An arginine flanked by two more arginines is the landmark of this site on FtsE, the ATP-binding protein involved in bacterial cell division. Beside that basic stretch lie a leucine-rich surface and a loop bearing a histidine.

The target sequence is: MIEFIHVCKTYKPEWPILQDINLRIDTGEFVVITGKSGSGKSTLLHLVYMEEFPTSGQVVVDGVNSHTVKRRRIPLLRRRLGMVFQEFHLLSDRTVYENVELPLLLAGCPRGEIKKRILKVLSYTGMAHRMHERPPSLSSGEKQRVCIARAIVNDPIALLADEPTGNLDPDHSDEILQLLRNIHRSGKAVVIATHHPELLKRLSGRRICVEQGRILEDRKAAE

The starting design, an 84-residue helical minibinder, is: MEDEEVNEFFNLLVSLGLNPEYFEERYEKDLTAEDLIKLIIEYFKDDDGDDDELDEDEEEMLQNIINVVIDFMERIERENRRRQ

Structure prediction before any mutation:
């Protein structure tokens, strides 16, 4: 599914972001990437999403290799991935419904199926009753639920979440983490990057600790 | 576009799966919808030394993205009229 092969990433020679990352994430895994701010966690996710590219080595995502991928093919790859950003990137000029609709429009979803799919994911994420609201009227927890709905509406093979609870209080954080776990139980791979160790105690997924751009630990899921 | 609308445009680019850096390097405040569509077409066709024609999937994605961008620009125009 996802493979990092001797991946290095640097913007300045004195400040490498990632150093010789070798990592494989298989279909259906629940993976939590941990580390301090600045450790390289978000960069790993950006490489999977092909927002950024390795300085050396390669990333392979669903058979698409970072070495050979053409820029015009990246949106096609991203259609098969769901991404939840630390910044929401919701469009304030349109409703919750219309924000969640975008991935379906890009995928060319048959018009007769669009409303049904949107209503299904909005109900699943607890936002159906707010579907006509615009993002400025939403709380951070509600915005995150919309981002998750948008990320899963195309039925992706994997969901990538960068600090999905970073802007949330503990109660709302629990709700978001449970939602991510339910998405994993549906058969999707879920990869979460977070620096909050307290939240990790409630997650039973594979744990990958990143420090100073290196993988220090790669632990199997705790029972 | 105003600064707020520029930020919304970049949020749109992220949602469309496009690289915002490509557009940041080429963005000018006075760009029209036609200018933005031209940049998107260049994004798909002007790939590092590759002049190959788009395949069916690439062409469909390009058209879908263009349609979303046209809708975005029309929404901005409608919103600006309401402020008057």
């Amino acid at each position: 599914m996802i493979e990092f092969i001797h991946v290095c990433k640097t913007y300045k020679p004195e400040w490498p972001i990632l150093q010789d990352i070798n990592l494989r994430i298989d279909t259906g895994e629940f993976v939590v990437i941990t580390g301090k701010s600045g450790s390289g966690k978000s960069t790993l996710l950006h490489l999977v999403y092909m927002e950024e590219f390795p300085t050396s080595g390669q990333v392979v995502v669903d058979g698409v290799n970072s070495h050979t991928v053409k820029r015009r093919r990246i949106p096609l790859l991203r259609r098969r991935l769901g991404m939840v950003f630390q910044e929401f990137h919701l469009l304030s000029d349109r409703t919750v419904y219309e924000n969640v609709e975008l991935p379906l429009l890009l995928a060319g979803c048959p018009r007769g199926e669009i409303k049904k799919r949107i209503l299904k994911v909005l109900s699943y994420t607890g936002m159906a009753h707010r579907m006509h609201e615009r993002p400025p009227s939403l709380s951070s927890g509600e915005k995150q639920r919309v981002c998750i709905a948008r990320a899963i509406v195309n039925d992706p093979i994997a969901l990538l979440a960068d600090e999905p609870t970073g802007n949330l209080d503990p109660d709302h954080s629990d709700e978001i983490l449970q939602l991510l776990r339910n998405i994993h139980r549906s058969g999707k791979a879920v990869v979460i990057a977070t620096h909050h160790p307290e939240l990790l105690k409630r997650l039973s997924g594979r744990r990958i600790c990143v420090e100073q751009g290196r993988i220090l630990e790669d632990r199997k899921a705790a029972e | 576009m105003e600064d707020e609308e520029v930020n919304e445009f970049f949020n749109l680019l992220v949602s469309l799966g496009l690289n915002p850096e490509y557009f940041e390097e080429r963005y000018e405040k006075d760009l029209t919808a036609e200018d933005l569509i031209k940049l998107i077409i260049e994004y798909f066709k002007d790939d590092d030394g590759d002049d190959d024609e788009l395949d069916e999937d690439e062409e469909e994605m390009l058209q879908n993205i263009i349609n979303v961008v046209i809708d975005f620009m029309e929404r901005i125009e409608r919103e600006n009229r309401r402020r008057q």

All structures and binding effects here are computed, and none has been measured.

The binder's helix 1 lies along the target's F85 to S92. Helix 3, the acidic loop after it and the start of helix 4 meet the target's K70 to R73, and helix 4 continues across the target's L105 and L106. Each mutant is made from the working design, the best so far, and compared with it.

The first mutant carries E8->D. In helix 1, the binder's E8 rests against the target's L91 and S92, hydrogen bonds to S92 and sits near the like-charged D93. Predicted affinity is essentially unchanged, and E8 stays. The shorter aspartate keeps a hydrogen bond to S92 but gives up the packing and the bond to its backbone, so those contacts seem to count for little here.

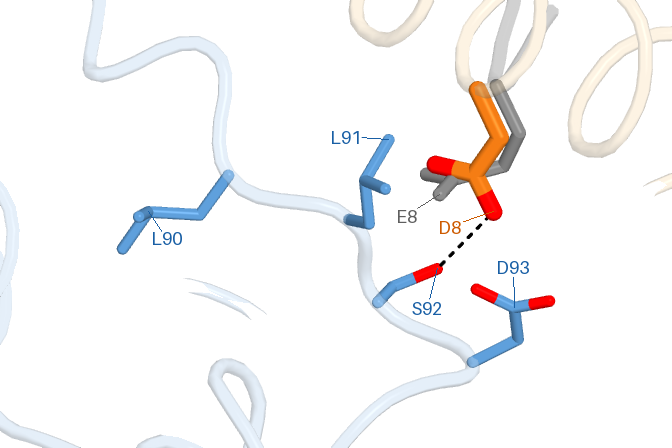
E8->D beside the target's L90 to D93, with the old side chain gray, the new one orange and target residues blue. Dashes in these pictures mark polar contacts in a single prediction; the text goes by what most predictions agree on, which may be fewer bonds.

Next come Y22->Q and R82->T. The binder's Y22, in helix 2, leans on the target's R71, while R82 in helix 4 has no lasting contact. Computed binding goes down, and the pair is dropped. Q22 only grazes R71, T82 stays clear of the target, and the binder's V68 leaves the target's L105. An aromatic ring offers arginine a broad face to lie against, so losing it is the likelier cause, though neither change is tested alone.

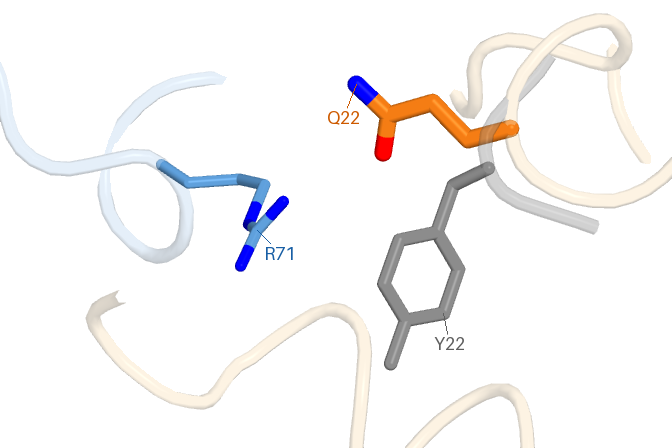
Y22->Q next to the target's R71.

Another mutant joins N11->Q with E79->Q. In helix 1, N11 touches and hydrogen bonds to the target's H89, and the binder's E79, in helix 4, just brushes the target's R134. It scores level with the working design and is set aside. Q11 trades H89 for faint contact with L90 and L91, Q79 makes no regular contact, and the binder's E8 loses its packing. The bond to H89 appears dispensable.

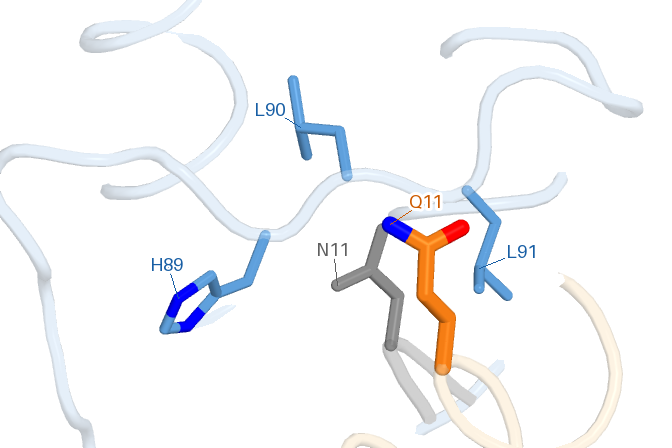
N11->Q among the target's H89, L90 and L91.

Y22->W and Y43->F alter the two binder tyrosines that lie against the target's R71; Y43, in helix 3, also hydrogen bonds to it through its backbone. The pair is expected to enhance affinity and becomes the working design. Both new rings stay on R71, F43 keeps the backbone bond and adds the target's P75, and the backbone of the binder's L18 now bonds to the target's R78. A larger ring on arginine and a less polar one near proline are both plausible gains, but their shares cannot be separated.

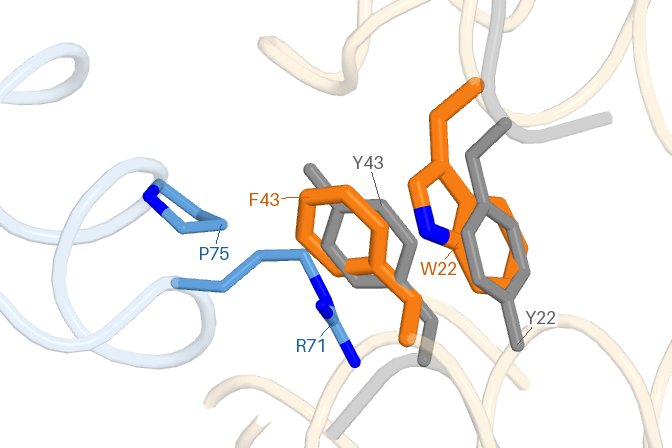
Y43->F and Y22->W with the target's R71 and P75.

E58->R reverses a charge in helix 4, where the glutamate lies against the target's R72 and R73 and forms salt bridges with both. Predicted affinity is far lower, and the change is rejected. The model finds no reliable placement for the binder, so there are no new contacts to read. A positive side chain facing these arginines presumably replaces attraction with repulsion.

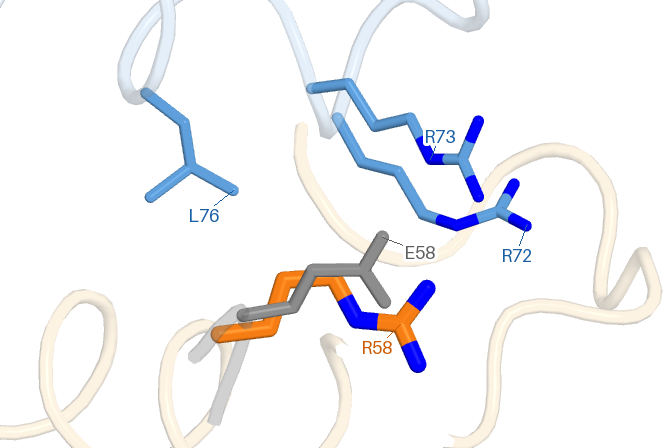
E58->R with the target's R72, R73 and L76.

E58->Y puts a neutral ring in place of the same salt-bridging glutamate. This mutant scores far below the working design, which keeps E58. The tyrosine still touches the target's R72, but the salt bridges are gone, and the binder's F43, D57 and V68 lose their packing. With both replacements faring so poorly, the negative charge itself probably matters, beyond merely avoiding a positive one.

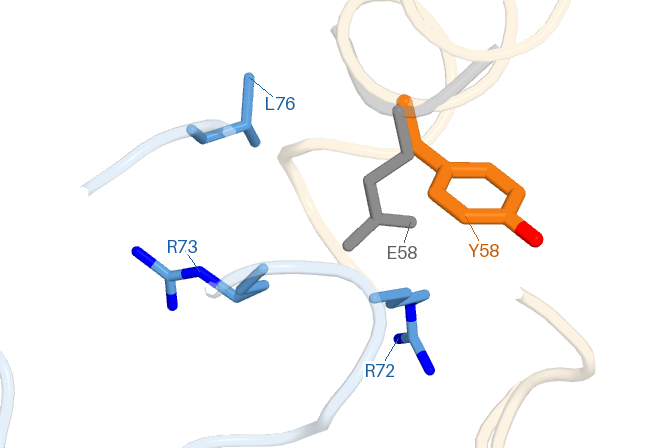
E58->Y with the target's R72, R73 and L76.

Further along helix 4 is N64->H. The asparagine touches the target's L106 and hydrogen bonds to the backbone of L105 and L106. Computed binding holds steady, and N64 remains. The histidine lies on L106 and G108 without those bonds. Elsewhere, the binder's S15 loses its bond to the target's R150 and its N19 gains one to the target's R78, so gains and losses may roughly cancel.

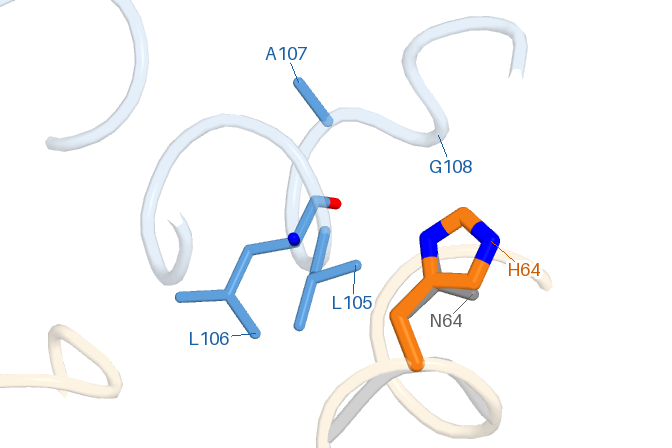
N64->H beside the target's L105 to G108.

E8->R comes paired with L18->V. The binder's E8 sits on the target's L91 and S92 near D93, and L18, in the loop after helix 1, bonds through its backbone to the target's R78. Together they are predicted to diminish binding, and neither is kept. R8 forms a salt bridge with D93 but leaves L91 and S92, while V18 hardly reaches R78. Either change could be responsible, and the new charge pair does not secure a net gain.

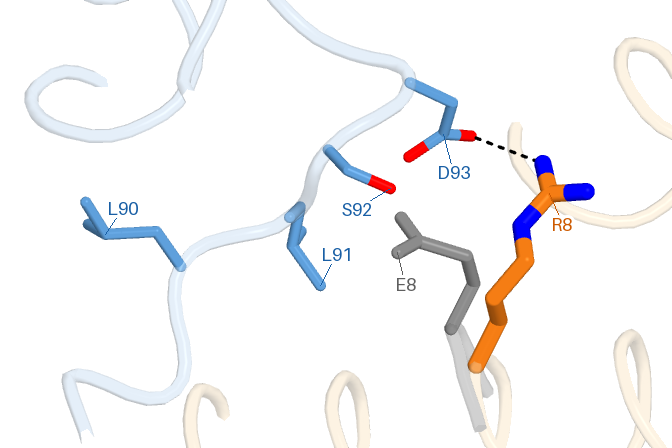
E8->R near the target's L90 to D93.

The next mutant combines E8->Q, at that same spot near the target's D93, with V68->I in helix 4, where the valine touches the target's L105. Predicted affinity is higher, and both changes enter the working design. Q8 keeps L91 and the bond to the S92 backbone without placing a negative charge by D93. I68 spans L105 and L106, and the binder's D46 and D47 gain hydrogen bonds with the target's R71. Less repulsion and fuller hydrophobic packing may each contribute.

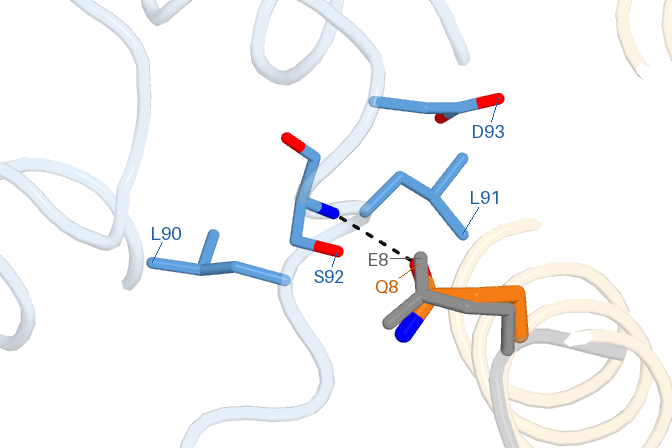
E8->Q near the target's L90 to D93.

N11->D and N67->R follow. The binder's N11 now hydrogen bonds to the target's H89 and the backbone of L90, while N67 in helix 4 has no consistent partner. The mutant scores on a par with the working design and is not adopted. D11 holds H89 but not L90, R67 finds no partner either, and the binder's Q8 slips from L91 and S92. These loop contacts again look easy to spare.

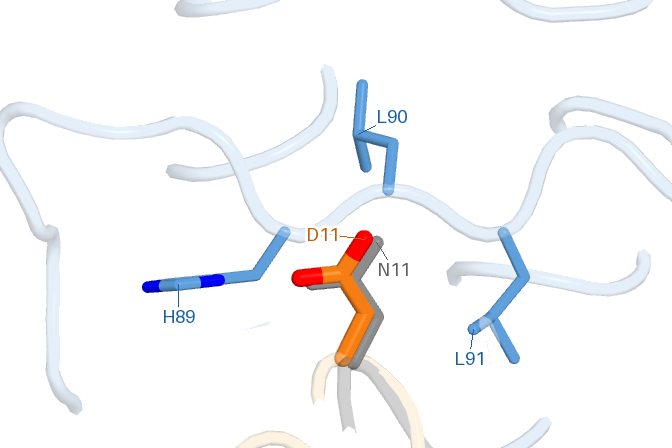
N11->D with the target's H89, L90 and L91.

F44->D replaces a helix 3 ring that rests on the target's R72. It is expected to reduce affinity sharply, so F44 stays. No dependable bound arrangement emerges. An acid near arginine might look attractive, but it removes a large nonpolar surface and adds charge just ahead of the binder's already acidic loop. That could disturb the interface or the binder's own fold.

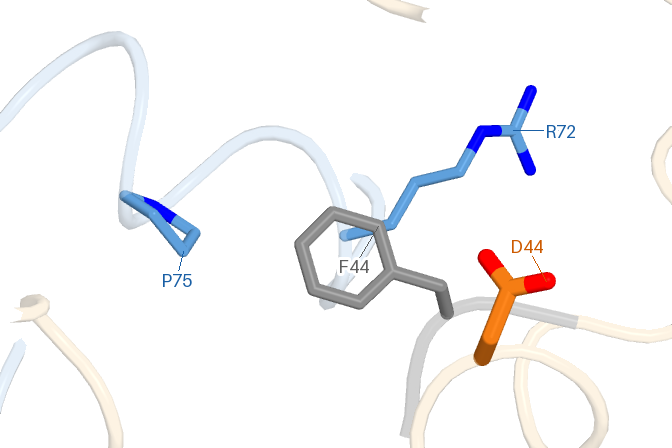
F44->D near the target's R72 and P75.

I68->W and F72->N both fall in helix 4. The binder's I68 covers the target's L105 and L106, and its F72 only skims the target's R94. Predicted affinity barely moves, and the working design stands. W68 shifts to the target's L91 and L102, N72 hydrogen bonds to R94, and several helix 1 contacts rearrange. The leucine surface seems able to accommodate a bigger ring, with no net benefit in this pairing.

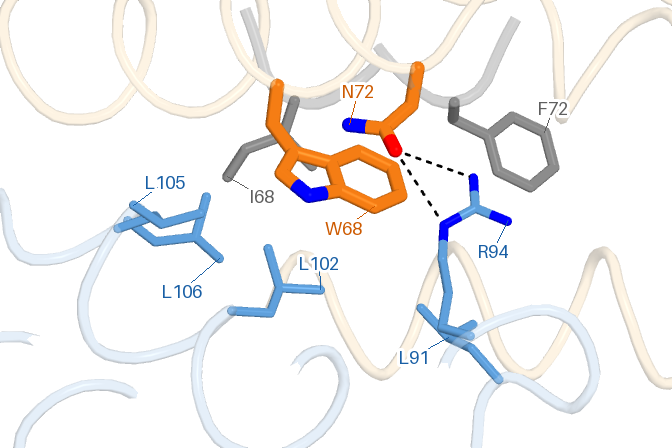
I68->W and F72->N amid the target's L91, R94, L102, L105 and L106.

L36->M changes a helix 3 residue with no persistent contact to FtsE. Computed binding stays about the same, and L36 is retained. The methionine does not engage the target either, as fits a conservative swap away from the interface.

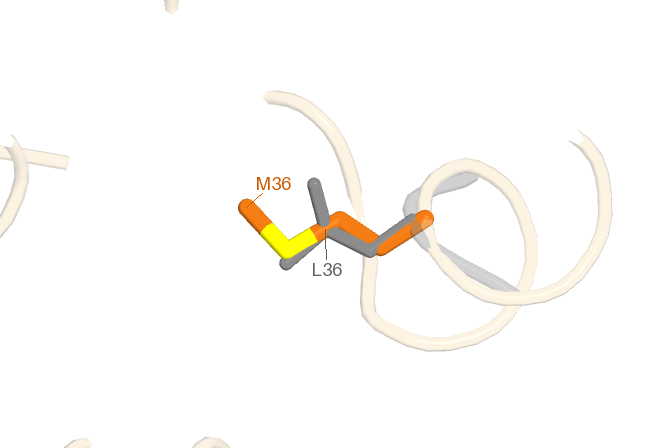
L36->M, with no target residue near enough to be drawn.

N11->D now appears alone, replacing the asparagine that bonds to the target's H89 and L90. It has no appreciable effect on predicted affinity and is left out. As before, D11 keeps H89 while the binder's Q8 loses L91 and S92. This suggests that N67->R was also near neutral in the earlier pair.

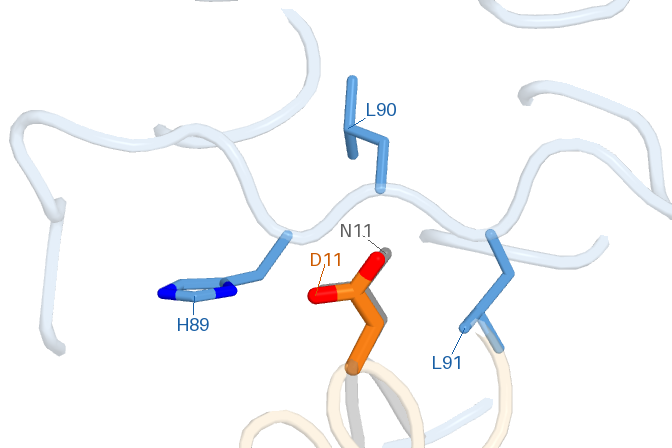
N11->D alone, beside the target's H89, L90 and L91.

L16->I and F44->M swap two nonpolar residues: L16 in helix 1 touches the target's L106, and F44 lies on the target's R72. The mutant scores neither above nor below the working design, which is unchanged. I16 reaches the target's L102 as well as L106, and M44 still rests on R72. Set against the aspartate result, this suggests that position 44 needs nonpolar bulk, though not necessarily a ring.

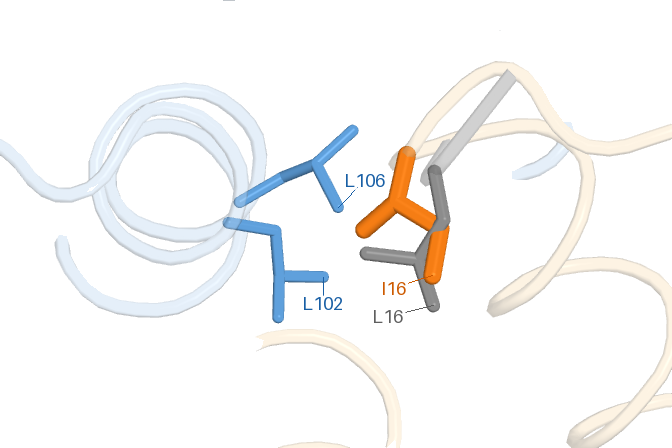
L16->I against the target's L102 and L106.

S15->V removes a helix 1 hydroxyl that hydrogen bonds to the target's R150. The change is predicted to boost binding and joins the working design. V15 nestles against the target's L102 and R150, although the binder's F43 leaves the target's P75 and some polar contacts with the target's R71 lapse. Next to a leucine and the long side chain of arginine, nonpolar packing is probably worth more than the serine's hydrogen bond.

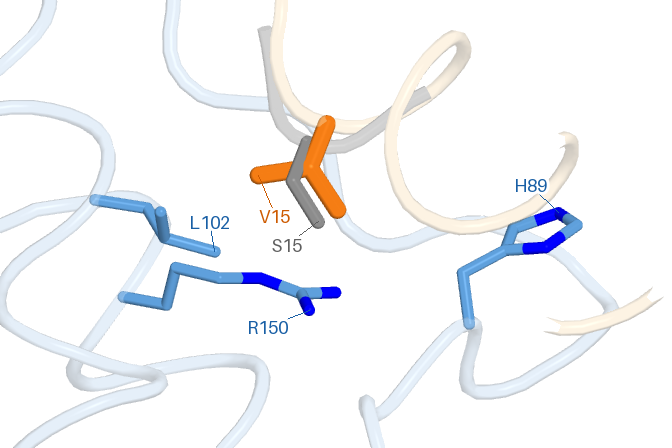
S15->V among the target's H89, L102 and R150.

That mutant is the best design overall. It carries E8->Q, S15->V, Y22->W, Y43->F and V68->I, its interface is modelled with confidence, and its predicted affinity is far higher than that of the start.

Its sequence is: MEDEEVNQFFNLLVVLGLNPEWFEERYEKDLTAEDLIKLIIEFFKDDDGDDDELDEDEEEMLQNIINIVIDFMERIERENRRRQ

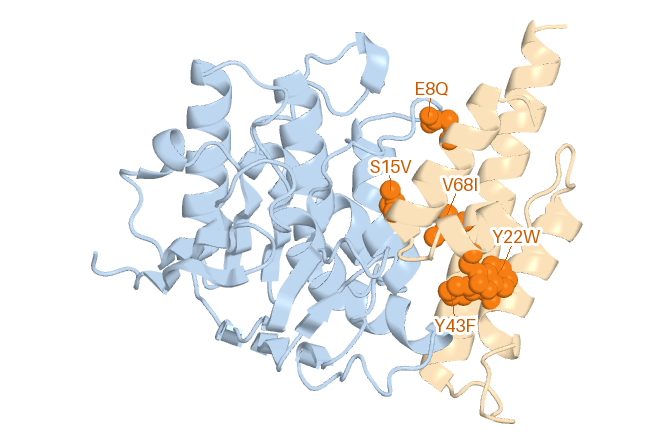
The final complex, with FtsE pale blue, the binder pale orange and the side chains that differ from the start as orange spheres.

The predictions favor a binder that meets the target's arginine stretch with both charge and nonpolar surface. Keep glutamate at binder position 58 facing the target's R72 and R73, a bulky nonpolar residue at 44 against R72, and aromatic rings at 22 and 43 around R71. On the target's L102, L105 and L106, they favor hydrophobic side chains, most clearly valine at binder position 15, with leucine or isoleucine at 16. Isoleucine at 68 and glutamine at 8 are supported only as a pair. Binder positions 11, 36, 64 and 67 tolerate the replacements tried. Avoid losing the acid at 58 or introducing one at 44, and be wary of glutamine at 22 and of arginine at 8 combined with valine at 18.